Side-chain choices in a minibinder for a GYD domain-containing protein

The target is a GYD domain-containing protein, or possibly one domain of it. The binding site combines aromatic and aliphatic side chains on beta strands with loops rich in acidic residues.

Target sequence: MPHYLIEFTDDEPDRIIRASNIKAESREGFDVYVAYGPSRQELVIFTGAHVRSVKETVIPRKKPDATEN

The starting design, a 77-residue minibinder: MKVDENNPKDLERFFKEVMRLLPKTGFSDEMKDAIEFDLRASFRSFLKDPKSARSRRKFYLTLRYTYRKLAAAIAAQ

The two are predicted to dock like this:
Amino acid sequence: MPHYLIEFTDDEPDRIIRASNIKAESREGFDVYVAYGPSRQELVIFTGAHVRSVKETVIPRKKPDATEN
Amino acid sequence: MKVDENNPKDLERFFKEVMRLLPKTGFSDEMKDAIEFDLRASFRSFLKDPKSARSRRKFYLTLRYTYRKLAAAIAAQ
């Protein structure tokens, strides 16, 4: 399952999350990114207002970042 | 509500009001968490430079945008 690097604006720390994919969606009138698991379950939502970039990374850590979720 | 974007105390009061409205929506917990994160990140960014007119304007616009959407969602219930 791929890893995604989430870069934020405003000096917020980067996040690395493990997800099957991340989709840009419109929810409740907000532009958001939704991370989906392998069974298409929603793992986490980010508002697009603070996301600078969402990039799949090919260099996964052996142990995921503990600050996820 | 009347907000003076040039008064930092008004902006903080506005932030607290928007935060108060969020749990009153019927949004999912995941959406509420995302919006709360966004609002708190915007507040942290504003607090780094509250004397800057640009910083106050940016925070005011974020609050106004979010307030309008939350108020509309509550009114639709």

The binder meets the site with its second and third helices and the loop preceding helix 2. Each mutant is made from the running best, initially the starting design, and compared with it. Every structure here is predicted, and every binding outcome is inferred from those structures rather than measured.

Q: What happens with Phe27Arg in the binder's loop and Glu30Asp in helix 2 together?

A: The pair is predicted to impair binding severely. In the starting design, binder Phe27 rests against target Glu28 and Phe30, while binder Glu30 lies on target Ile45. The mutant cannot be placed reliably, so its contacts are unknown. Charging the loop position or shortening the acid could each cost packing, and this mutant cannot separate the two.

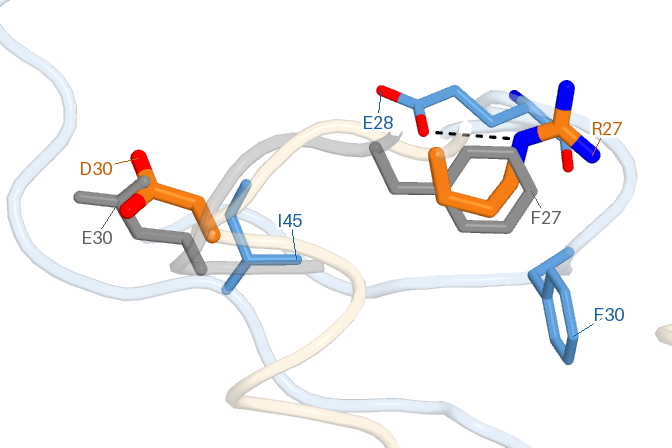
Phe27Arg and Glu30Asp, with old side chains in gray, new ones in orange, and target Glu28, Phe30 and Ile45 in blue. Here and below, any dashes link polar atoms that lie close in one sampled model; the text goes by what most predictions agree on, which may be fewer bonds.

Q: How does Lys48Ile, in binder helix 2, fare?

A: It is predicted to impair binding. Lys48 forms a salt bridge with Asp11 in a target loop, whereas isoleucine finds no lasting contact. A short, uncharged side chain seems poorly matched to that acid.

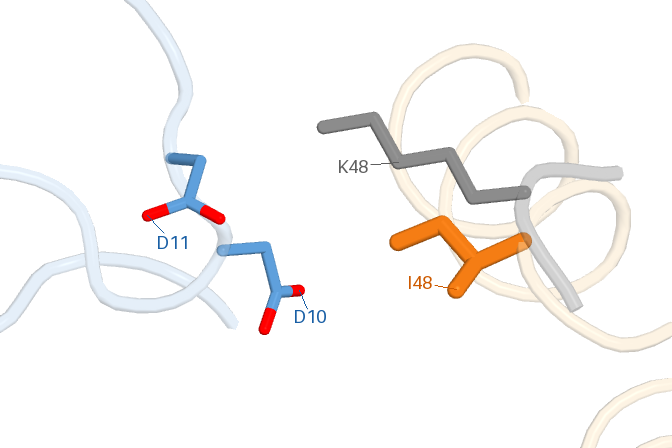
Lys48Ile with target Asp10 and Asp11.

Q: What about combining Ile35Met and Ala41Ser, both in helix 2?

A: Predicted binding is impaired. Binder Ile35 originally touches target Phe30, and binder Ala41 touches target Glu12, but the mutant's position on the target is uncertain. Methionine is longer and more flexible than isoleucine, and serine adds a polar hydroxyl; either could be responsible.

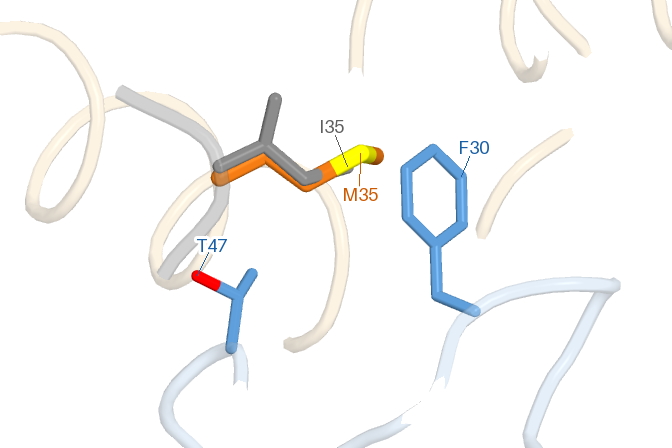
Ile35Met with target Phe30 and Thr47.

Q: What does an aromatic ring do in helix 2, as Lys48Tyr?

A: This mutation is predicted to impair binding. The salt bridge to target Asp11 disappears, and tyrosine makes no consistent contact in its place. As with isoleucine, the missing positive charge is the likely cost.

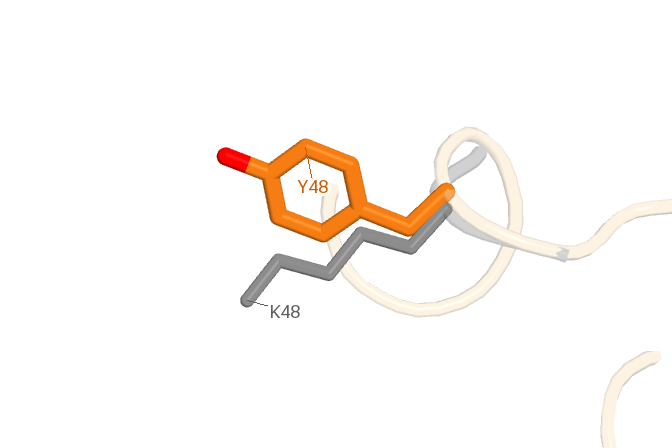
Lys48Tyr, with the old binder superimposed on the new pose and no target residue near enough to draw.

Q: How does the loop mutation Phe27Arg behave alone?

A: It is predicted to impair binding severely, even without Glu30Asp. Where phenylalanine lies against target Glu28 and Phe30, arginine gives no trustworthy complex. The nearby acid might seem to invite a positive charge, but packing by the aromatic ring apparently matters more.

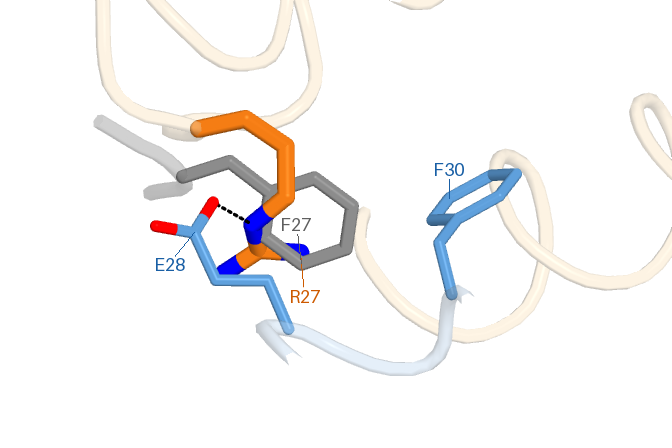
Phe27Arg with target Glu28 and Phe30.

Q: What follows from Met31Trp in helix 2?

A: Tryptophan is predicted to impair binding. Binder Met31 nestles among target Arg27, Glu28, Phe30, Val32 and Ile45, while the mutant has no dependable placement. A flexible methionine can adapt to such crowded surroundings, and a rigid double ring is probably too bulky.

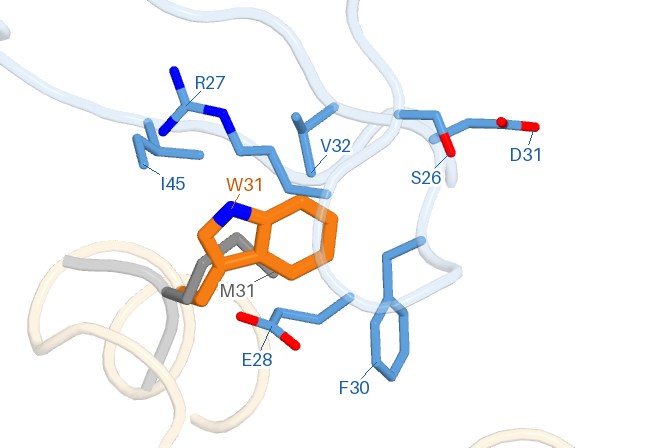
Met31Trp, overlaid on the earlier design's pose, with target residues including Arg27, Glu28, Phe30, Val32 and Ile45.

Q: What is the effect of Ile35Val, one turn along the same helix?

A: It is predicted to improve binding, and this mutant becomes the running best. Valine touches target Phe30 just as isoleucine does, while binder Lys69 stops packing against target Gly29. These contacts do not explain the gain. Possibly a branched side chain one carbon smaller sits more comfortably beside the ring.

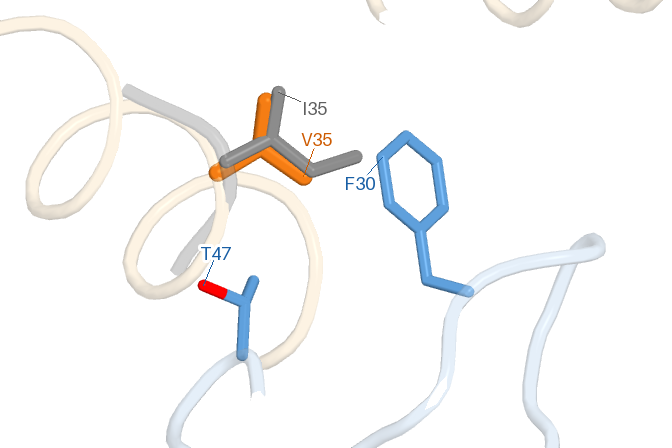
Ile35Val with target Phe30 and Thr47.

Q: With Val35 carried forward, what does Phe27Leu do in the loop?

A: A large impairment of binding is predicted. Phenylalanine's contacts with target Glu28 and Phe30 give way to a complex too uncertain to interpret. Since leucine is also nonpolar, hydrophobicity alone seems insufficient. Together with the arginine result, this suggests a need for the broad, flat ring.

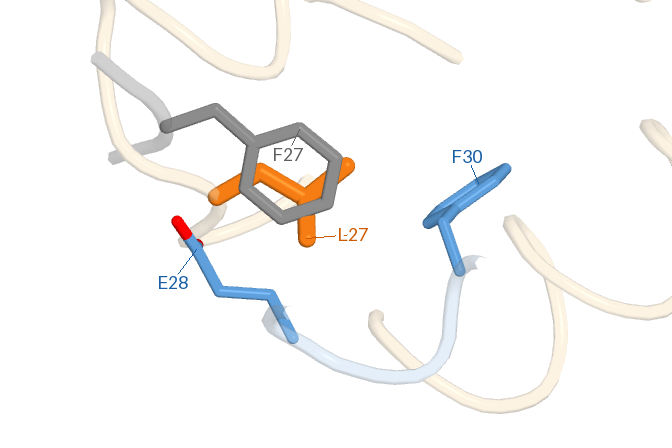
Phe27Leu with target Glu28 and Phe30.

Q: How does Lys48Met in helix 2 compare?

A: Methionine is predicted to impair binding. It reaches target Asp11 but cannot form lysine's salt bridge, and renewed packing between binder Lys69 and target Gly29 does not compensate. Because methionine resembles lysine in shape, this strengthens the inference that charge is what position 48 contributes.

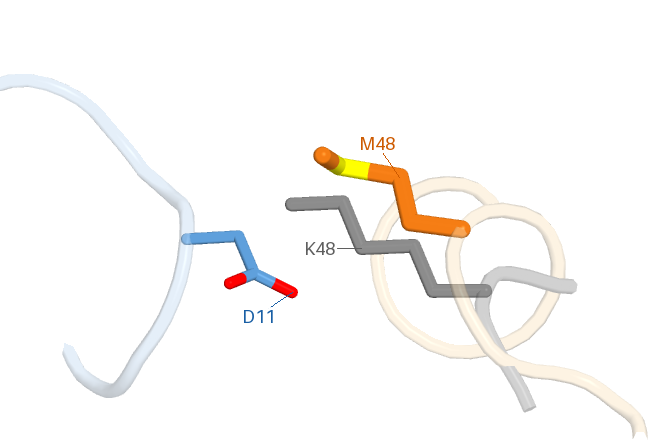
Lys48Met with target Asp11.

Q: What happens when helix 2 carries Ala34Glu?

A: This is predicted to impair binding greatly. The methyl group of binder Ala34 sits against Ile45 and Phe46 on a target strand; with glutamate, no reliable arrangement emerges. The larger side chain probably lacks room, and burying its charge against nonpolar residues would be costly.

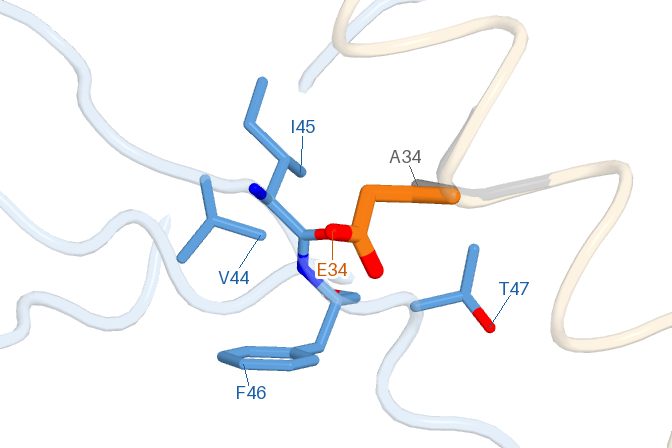
Ala34Glu, overlaid on the earlier design's pose, with target Val44, Ile45, Phe46 and Thr47.

Q: And the neutral counterpart, Ala34Gln?

A: Predicted binding is again greatly impaired. Alanine's fit against target Ile45 and Phe46 is replaced by an uncertain pose. Glutamine is about the size of glutamate but uncharged, so charge alone cannot explain both results. Bulk, perhaps with polarity, is the likelier problem.

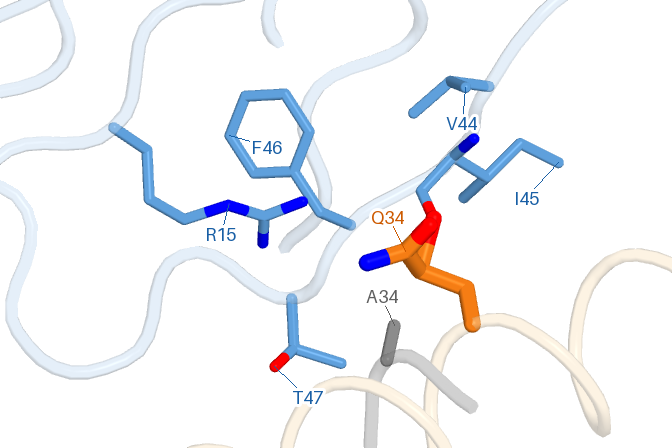
Ala34Gln with target Arg15, Val44, Ile45, Phe46 and Thr47.

Q: What comes of Ser42Glu, farther along helix 2?

A: The mutation is predicted to impair binding. Glutamate keeps serine's hydrogen bond to target His50 and also leans on that residue, but it brings a negative charge close to target Asp10. Binder Lys69 also loses its hydrogen bond to the backbone of target Gly29. Repulsion from the acidic loop plausibly outweighs the added packing.

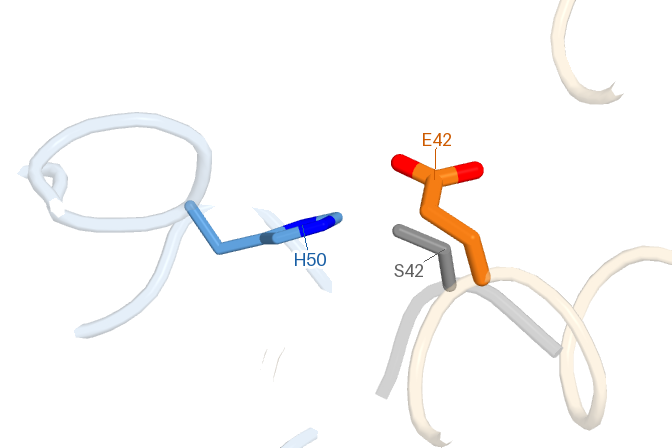
Ser42Glu with target His50.

Q: How does Glu30Leu, early in helix 2, fare?

A: It is predicted to improve binding greatly and joins Val35 in the running best. Binder Glu30 touches target Ile45 but lies near another acid, target Glu42. Leucine keeps the Ile45 contact and also settles against target Glu42 and Leu43. Elsewhere, binder Phe37 gains contact with target His50, while binder Asp38 and Ser42 lose their hydrogen bonds to it. Relief of repulsion and broader nonpolar packing probably more than repay those losses.

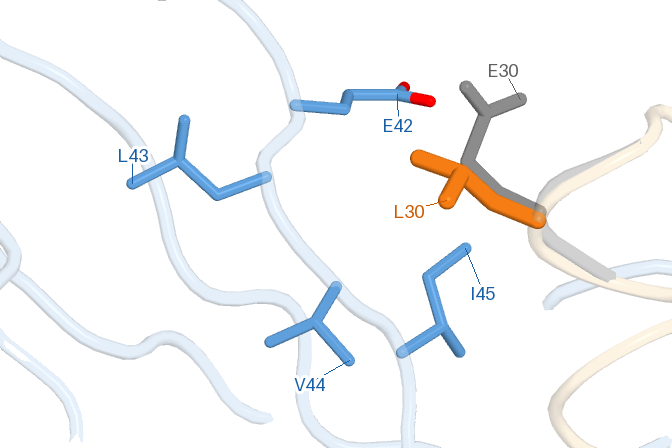
Glu30Leu with target Glu42, Leu43, Val44 and Ile45.

Q: What do Lys2Asn, in the binder's N-terminal loop, and Asp38Ala, in helix 2, do together?

A: They are predicted to improve binding, and both enter the running best. Position 2 has no persistent target contact before or after. At position 38, alanine gives up aspartate's hydrogen bond to target Thr47 but still touches target His50, and binder Phe37 gains packing against target Phe46. Removing a carboxylate may lower the cost of excluding water from the interface, though neither mutation is tested alone, so neither can take the credit.

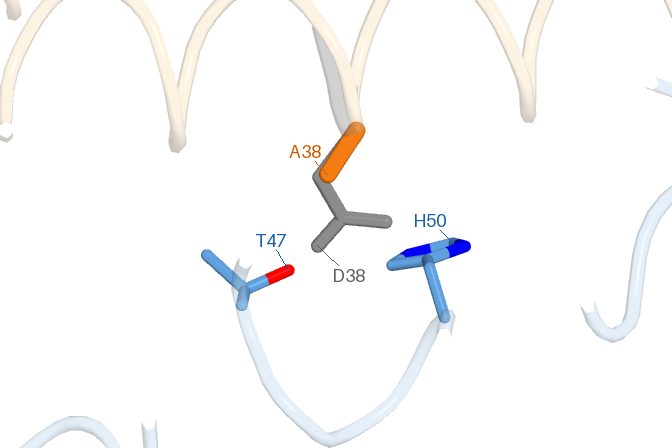
Asp38Ala with target Thr47 and His50.

Q: What is the result of Phe37Arg in helix 2?

A: Predicted binding is essentially unchanged, so the running best keeps Phe37. Its ring lies against target Phe8 and Phe46. Arginine instead touches target Phe46 and His50 and hydrogen-bonds to the backbone of target Ile45, but approaches the positive charge of target Arg15. Binder Ala41 shifts from target Glu12 to His50, and binder Lys58 loses its salt bridge with target Asp10. Gains and losses appear to cancel.

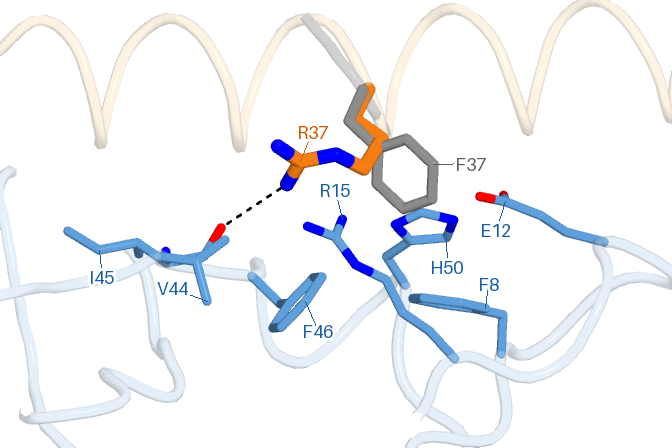
Phe37Arg with target residues including Phe8, Arg15, Ile45, Phe46 and His50.

Q: What about Arg44His in helix 2 combined with Lys69Gln in helix 3?

A: The pair is predicted to leave binding about the same and is not carried forward. Arginine's salt bridge with target Glu12 becomes a glancing contact from histidine. Glutamine preserves lysine's packing against target Gly29 and Phe30 but loses the hydrogen bond to the Gly29 backbone, which binder Tyr65 now supplies. That replacement may cushion the change, although the separate effects are unknown.

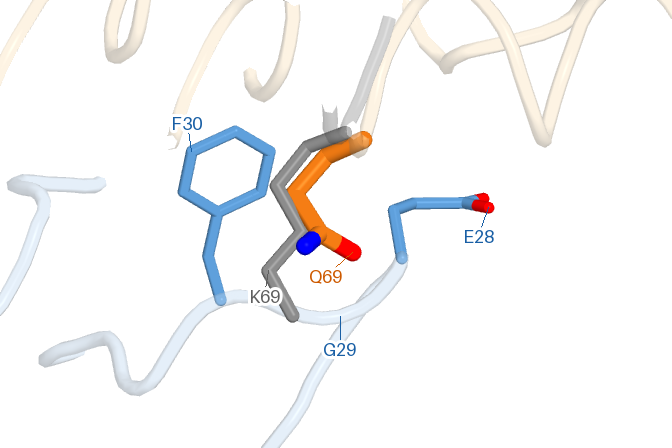
Lys69Gln with target Glu28, Gly29 and Phe30.

The overall best design carries Lys2Asn, Glu30Leu, Ile35Val and Asp38Ala. Its modelled interface is confident, and its predicted binding is greatly improved over the start.

Final sequence: MNVDENNPKDLERFFKEVMRLLPKTGFSDLMKDAVEFALRASFRSFLKDPKSARSRRKFYLTLRYTYRKLAAAIAAQ

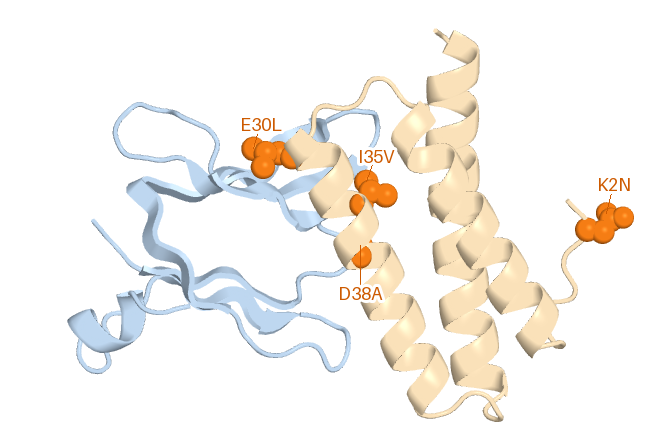
The whole final complex, with the target in pale blue, the binder in pale orange and side chains that differ from the start as orange spheres.

For this target, the predictions favor a closely fitted nonpolar core. Around target Phe30, that means an aromatic ring at binder position 27, a flexible methionine at 31 and a compact valine at 35, with binder Tyr65, Lys69 and Leu70 also touching the ring from helix 3. Along the strand bearing target Ile45 and Phe46, they favor leucine at binder position 30 and a tiny alanine at 34. Alanine also appears to suit position 38, with the caveat that it is only seen alongside Asn2.

Facing the target's acidic loop, the predictions favor positive charge, most clearly binder Lys48 opposite target Asp11. Binder Arg44 and Lys58 form salt bridges there too, although each bridge is lost in a mutant that fares about equally well, and binder positions 37 and 69 also show some latitude. The changes to avoid are removing the ring at binder position 27, adding bulk at 31, placing a larger polar side chain at 34, neutralizing 48, and putting glutamate at 30 or 42, close to the target's own acids.